Binder substitutions against a Deinococcus RES domain-containing protein

A phenylalanine in the C-terminal tail of the target, a RES domain-containing protein from Deinococcus, offered a binder both an aromatic ring to cover and a backbone to pair with. The sequence studied may represent one domain of that protein.

Target sequence: MLYMFKQQFVSKNQTYVHAQPVDGPVTTAPHWFDDAPISLIPPHPTYQLNTQCVGVDLLPTGDIKSLYSEALIDVLAAFDVRFEIFPVTLLDRAGKEASKRYALFHLLEVQSPVARRVPDAHGVMQLLPMSQRFAADAPSIFRPATHANLIFVTPSVKEAIETRGLSGCAFEAVDDHFAPRSFNPR

Starting minibinder, 69 residues: MEEKLEEQAQKIVDVLRKNGYKIKEVLVYEKGNIVEVYLKDGKIFIFYLDDDKNVAMTSAYGLLPELQQ

This is the structural model for those sequences.
């Protein structure tokens, strides 16, 4: 069983808590979707909260990637997976330093799903459920190669995050009609 | 609910086209409330929706004010 690790938006004063990069976008495609280390270490990037206080461990941004609190990173660091972190300076709404205990997180574990088919209850050949399309020795935290903006985690990782009581974190079972589909606009 | 999601995905596409973006592909993650837009120039915009299927956050923040609140 696998879970998609995703943001749970936290409201304060009827707006979602988030941070924006002060000097323009920091995380951009394709570099932040690659399984290779970021070749240039970004300068100490600065993000500004839309609120006065920090309180969200998986903190949404106006970039492709969210900010991870040190508490969240410490939980993930207990699992034997490869990632990079790039510390940021986080300012409050007034522009005062609110925290230096947040970072950009770049997961280096990428797994390609196998395209194996099995018969369903009616004998029709179907792709295996998404959670069953990865090697048994896959890392506990990884990005599926076909959907490199997603993070899949094992139940043990999910439980570790939940036990820590972190905010802004949510999980969706991968097999519950989660798989993306193409949308054909008019 | 699926109709709301498709309506929001269509609105996102309409706003992007109005602003001159050339779209290659749109992916919808129904359970995750995510719309991903792949542009012909290789750029990617991600739209995170709330439970009412409104855009809660996007990697295009500040570029497409029609979609932000």
């Amino acid at each position: 069983m696998l879970y998609m690790f995703k943001q749970q938006f936290v409201s304060k004063n009827q707006t979602y808590v988030h941070a924006q990069p002060v000097d323009g976008p920091v995380t951009t495609a394709p570099h932040w979707f690659d399984d290779a280390p970021i070749s240039l270490i970004p300068p100490h990037p600065t993000y500004q909260l839309n609120t006065q206080c920090v309180g969200v461990d998986l903190l949404p941004t106006g970039d492709i990637k969210s900010l991870y609190s040190e508490a969240l990173i410490d939980v993930l660091a207990a699992f034997d997976v490869r990632f990079e972190i790039f510390p940021v300076t986080l300012l409050d709404r007034a522009g005062k330093e609110a925290s230096k205990r947040y970072a950009l997180f770049h997961l280096l574990e990428v797994q390609s799903p196998v395209a194996r088919r099995v018969p369903d209850a009616h004998g029709v050949m179907q792709l295996l459920p998404m959670s069953q399309r990865f090697a048994a020795d896959a890392p506990s935290i990884f990005r599926p190669a076909t959907h490199a903006n997603l993070i899949f985690v094992t139940p043990s990782v999910k439980e570790a995050i939940e036990t820590r009581g972190l905010s802004g974190c949510a999980f969706e079972a991968v097999d519950d009609h989660f798989a993306p589909r193409s949308f054909n606009p008019r | 609910m699926e109709e709301k999601l498709e309506e929001q995905a269509q609105k996102i596409v309409d706003v992007l086209r109005k602003n001159g973006y050339k779209i290659k592909e749109v992916l919808v993650y129904e359970k995750g409330n995510i719309v991903e837009v792949y542009l012909k120039d290789g750029k990617i915009f991600i739209f995170y929706l709330d439970d009412d299927k409104n855009v809660a956050m996007t990697s295009a923040y500040g570029l497409l004010p029609e979609l932000q609140q």

All structures and binding outcomes here were computed, and none was measured experimentally. Target residues are labelled as such; all others belong to the binder.

The phenylalanine was target F183. The binder's first helix lay over it, while V26 and V28 in the first strand formed backbone hydrogen bonds with the tail. Later strands and the second helix met target F9, F33 and the loop from P60 to I64. Each variant was made from, and compared with, the best design so far, the incumbent.

1. V13Y/K31S was predicted to be tolerated, with little net change, and the incumbent stayed. In the first helix, tyrosine rested on target P185 as valine had. Loop residue K31 had lain along target D176, H177 and F178, which the shorter serine only grazed. Neither the extra ring nor the lysine's reach appeared decisive.

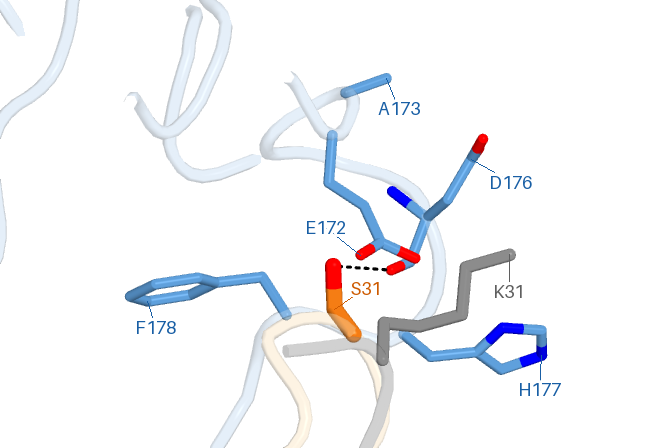
K31S near target E172, D176, H177 and F178, with the old side chain gray, the new one orange and target residues blue. Here and below, any dashes link polar atoms that lie close in one sampled model; the text goes by what most predictions agree on, which may be fewer bonds.

2. E2D/V28E/I34L left the modelled interface about as good as before and was not retained. E28 preserved valine's backbone bond to target R181 and its contact with target F183, consistent with strand pairing that accepts different side chains. The other substitutions were peripheral: D2 lost a faint contact with target R181, and L34, like isoleucine, only brushed target L150.

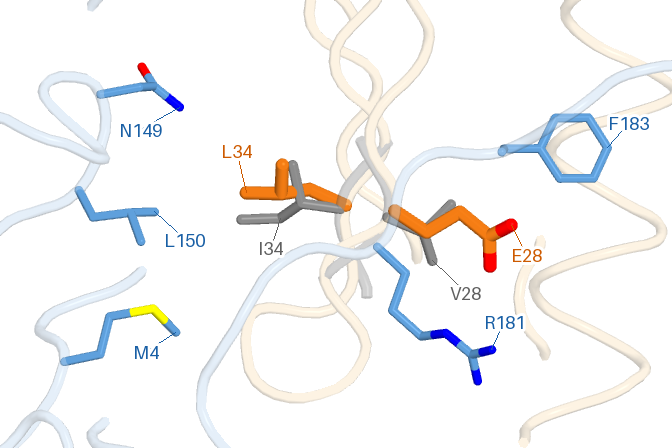
V28E and I34L with target N149, L150, R181 and F183.

3. K31E/S59A/Y61Q was predicted to be severely damaging. No reliable binding arrangement emerged, so only the former contacts offered clues. Glutamate put negative charge where lysine had approached target D176, alanine altered the loop residue beside target I64, and glutamine removed the second helix's ring from target H18 and Q20. Any of these could have contributed.

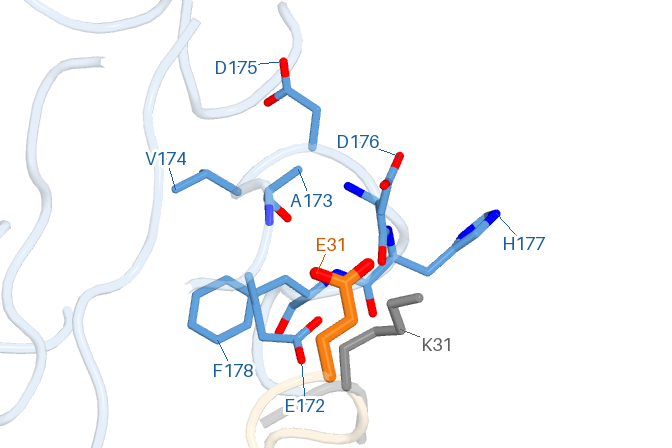
K31E near target E172, D175, D176 and F178, with the variant laid onto the earlier design's pose.

4. With E36A/S59V, the modelled interface deteriorated sharply, and the binder again could not be placed with confidence. Alanine could not supply the hydrogen bond from E36, in the second strand, to target N149. Branched valine may also have crowded the spot where serine had met target I64.

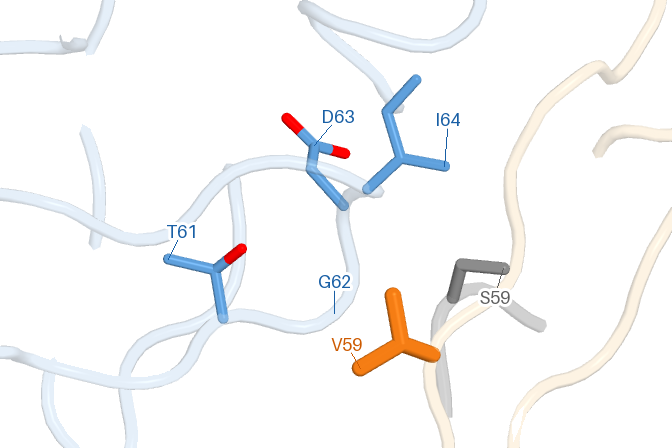
S59V beside target T61, G62, D63 and I64.

5. V28E/I46Y was expected neither to help nor to hurt, and the incumbent stood. This time E28 added a salt bridge to target R181. In the third strand, Y46 settled against target F33, which isoleucine had scarcely reached, but I44 lost that contact and S59 lost target I64. Gains and losses may have cancelled.

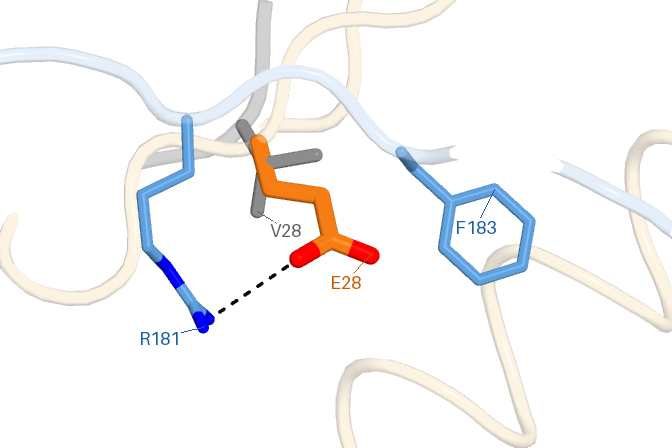
V28E with target R181 and F183.

6. G32K/Y61W was predicted to bind more weakly, and its placement was uncertain. Loop residue G32 had made a backbone hydrogen bond to target K6, perhaps using a conformation easiest for glycine. Tryptophan retained aromatic character but may have fitted target H18 and Q20 less well than tyrosine.

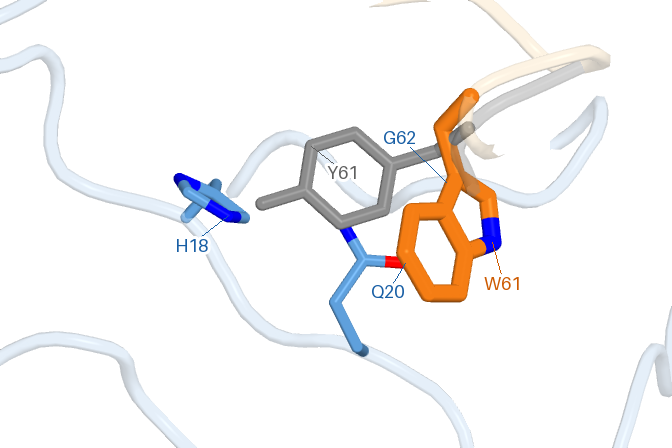
Y61W near target H18, Q20 and G62, with the variant laid onto the earlier design's pose.

7. L27F/S59G was predicted to be advantageous and became the incumbent. In the first strand, phenylalanine lay against target S182, which leucine had only skimmed. G59 exchanged serine's contact with target I64 for a backbone hydrogen bond to target G62, while Y48 gained contact with target G62 and a bond to the backbone of target D63. Removing a side chain plausibly let the chains approach more closely, although neither substitution was tested alone.

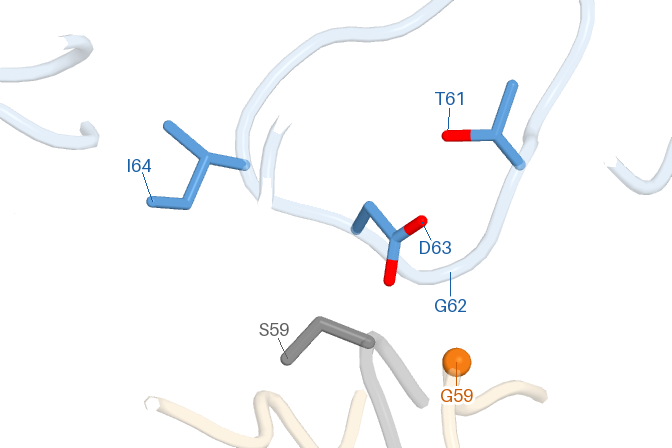
S59G beside target T61, G62, D63 and I64.

8. V28A/I46M was predicted to bind much more tightly, and both substitutions were carried forward. Isoleucine had by now rested on target I64; methionine spanned target F33, D63 and I64, as might suit a long, flexible, nonpolar chain. A28 kept the backbone bond to target R181 but gave up target F183, which Q10 now touched. The gain belonged to the pair.

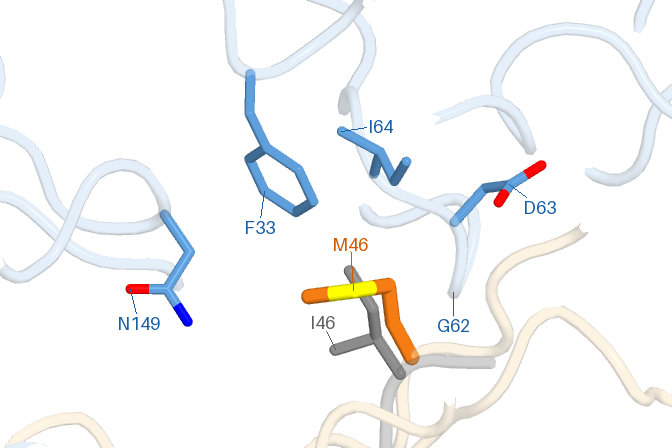
I46M among target F33, G62, D63, I64 and N149.

9. Q10R/G59A was expected to hurt and was discarded. From the first helix, glutamine had contacted target F183, P185 and R186 and hydrogen-bonded to the last residue's backbone. Arginine lost these interactions and brought positive charge near target R186, suggesting repulsion. A59 kept the bond to target G62 and touched target D63, so its role was less clear.

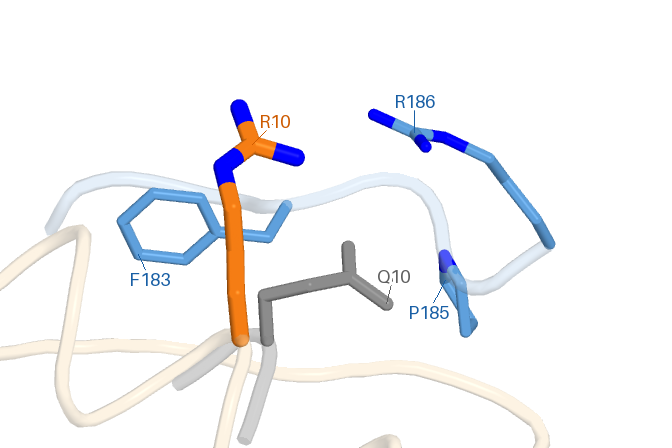
Q10R with target F183, P185 and R186.

10. For G59V/Y61N, the predicted damage was large, and no dependable complex was obtained. Valine added bulk where glycine had paired with target G62. Asparagine removed a ring that had lain against target Q20, P21 and T61, along with the hydroxyl suited to bonding with that threonine's backbone. Both crowding and lost coverage were plausible.

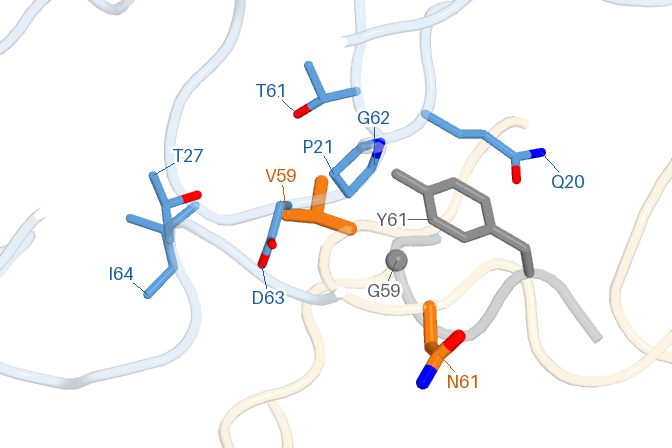
Y61N and G59V near target Q20, P21 and T61 to I64, with the variant laid onto the earlier design's pose.

11. M57H/G59T was predicted to bind far more weakly. In the fourth strand, histidine kept methionine's contacts with target F9 and H18 and added a hydrogen bond to the backbone of target T61. However, T59 met target D63 without glycine's bond to target G62, and I44 lost its backbone pairing with target T28. The branched threonine may have held the two surfaces apart.

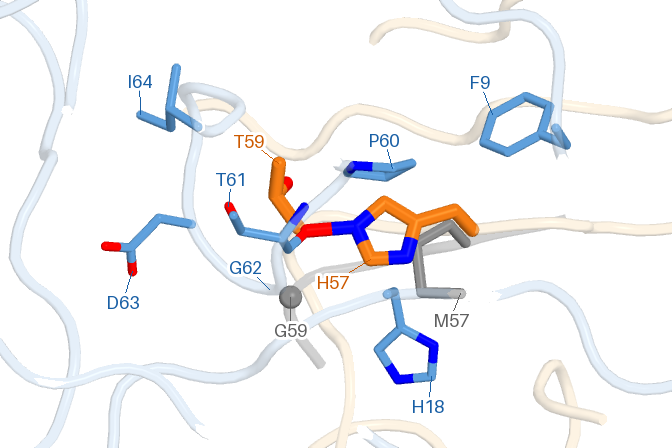
M57H and G59T with target F9, H18 and P60 to I64.

12. The modelled interface deteriorated greatly with I34Q/D50W, and the binder adopted a different pose. Q34, in the second strand, hydrogen-bonded to target H177, whereas isoleucine had touched target N149. Loop residue D50 had been marginally in contact with target Y16, and tryptophan found no lasting partner. These local changes did not explain the rearrangement.

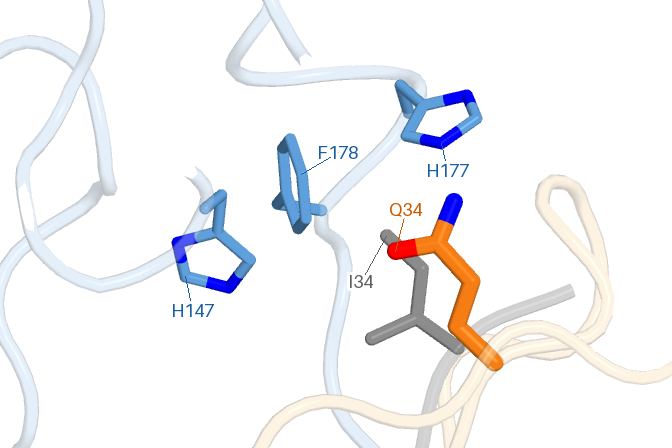
I34Q near target H147, H177 and F178, with the old binder laid onto the new pose.

13. Q10E/V13Q/E36D was expected to hurt substantially. D36 preserved the hydrogen bond to target N149, but the first helix loosened: E10 made no persistent contact, Q13 only skirted target P185, and R17 lost its bond to target R186. Since neither charge had reproduced glutamine's contacts at position 10, its neutral amide, able to donate and accept hydrogen bonds, may have mattered.

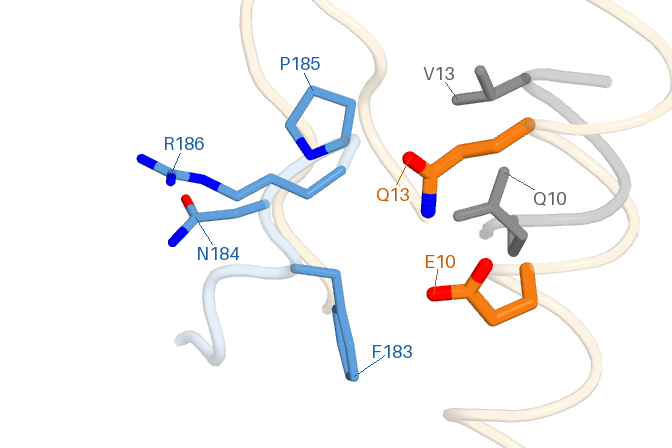
Q10E and V13Q beside target F183, N184, P185 and R186.

14. The modelled interface improved with E25K/Y38H/M57A, which became the incumbent. Strand residues K25 and H38 made no sustained target contact, and A57 only grazed target F9, P60 and G62, covering less than methionine had. Meanwhile, D50 regained its original hydrogen bond and close contact with target Y16. A smaller residue 57 may have let this region settle, but the contacts explained the gain only partly.

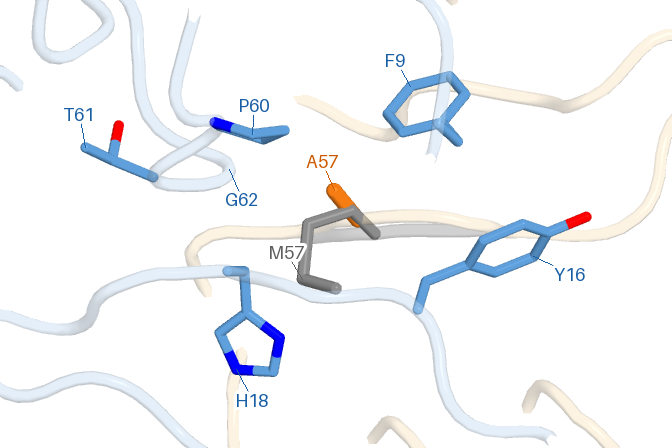
M57A among target F9, Y16, H18 and P60 to G62.

15. F27Y/G42S was predicted to be tolerated without benefit, so the incumbent remained. Tyrosine touched target S182 more lightly than phenylalanine had, and its hydroxyl found no bond. In the third strand, serine stayed at the fringe of target T28 and P30, as glycine had. Both positions appeared to have room for a small polar addition.

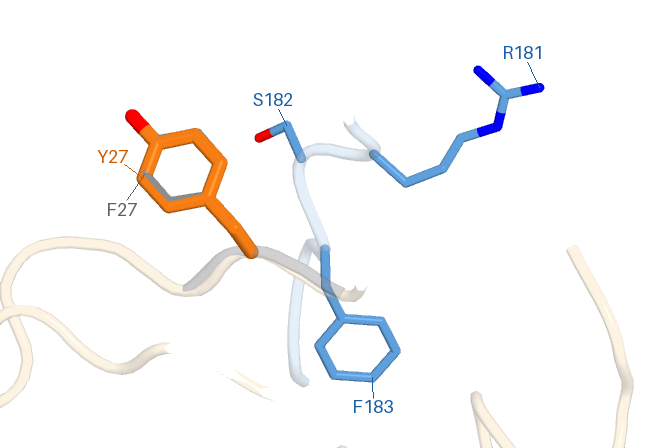
F27Y beside target R181, S182 and F183.

16. I34L/Y48A was predicted to be highly damaging. Leucine moved closer to target N149, although E36 lost its bond there. In the third strand, A48 still touched target F9 but lacked tyrosine's contact with target G62 and its bond to the backbone of target D63. Because I34L had been tolerated in variant 2, albeit in another background, losing the tyrosine was the likelier cause.

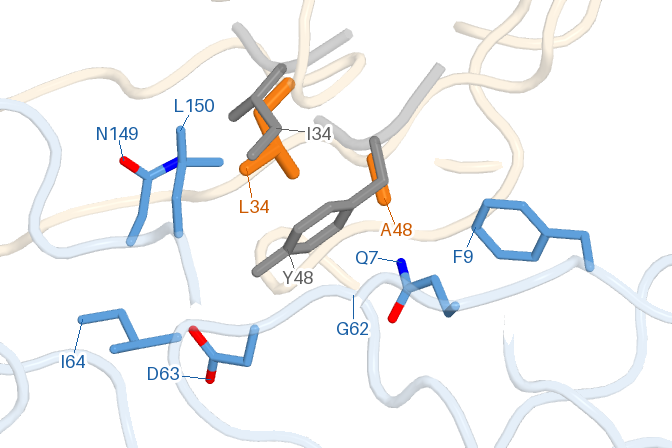
Y48A and I34L with target F9, G62, D63, N149 and L150.

17. K31R/G32L was predicted to bind more weakly. Lysine had by then formed salt bridges with target E172 and D176; arginine bridged target E172 and D175 instead. Leucine reached target M4, L150 and F178 more fully than glycine, but E36 and M46 both lost target F33. The bulkier loop may have gained contacts at the expense of neighbouring strands.

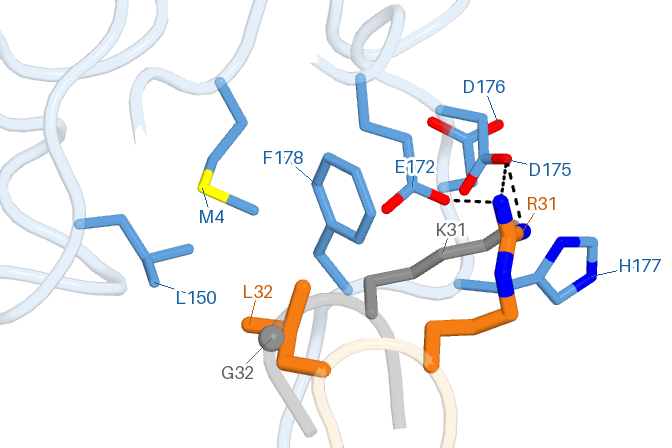
K31R and G32L with target M4, L150, E172, D175, D176 and F178.

The best design overall was variant 14, carrying E25K/L27F/V28A/Y38H/I46M/M57A/S59G. Its interface was modelled with confidence, and it was predicted to bind far more tightly than the starting design.

Final sequence: MEEKLEEQAQKIVDVLRKNGYKIKKVFAYEKGNIVEVHLKDGKIFMFYLDDDKNVAATGAYGLLPELQQ

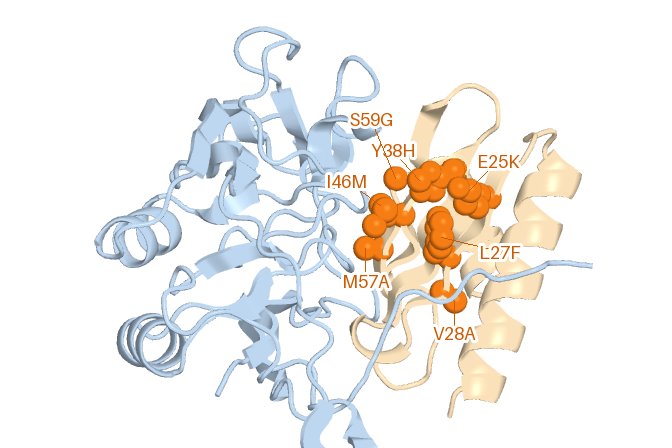
The final complex, with the target pale blue, the binder pale orange and side chains that differ from the start shown as orange spheres.

For this target, the predictions favored backbone pairing at several points: V26 and A28 with target F183 and R181, I44 with target T28, and G59 with target G62. Around these, they favored neutral glutamine at position 10 against the target's tail, a flexible nonpolar chain at 46 across target F33 and I64, and tyrosines at 48 and 61 to cover the target surface and bond to the backbone of target D63 and T61. The preferred design also kept E36 for target N149, D50 for target Y16 and lysine at 31 for target E172 and D176, though serine there had been tolerated early on. Alanine sufficed at 28 and 57.

The predictions argued against branched side chains at 59, either charge at 10, bulk at 32 and replacement of Y48 or Y61. Every variant combined substitutions, so each of these preferences remained an inference.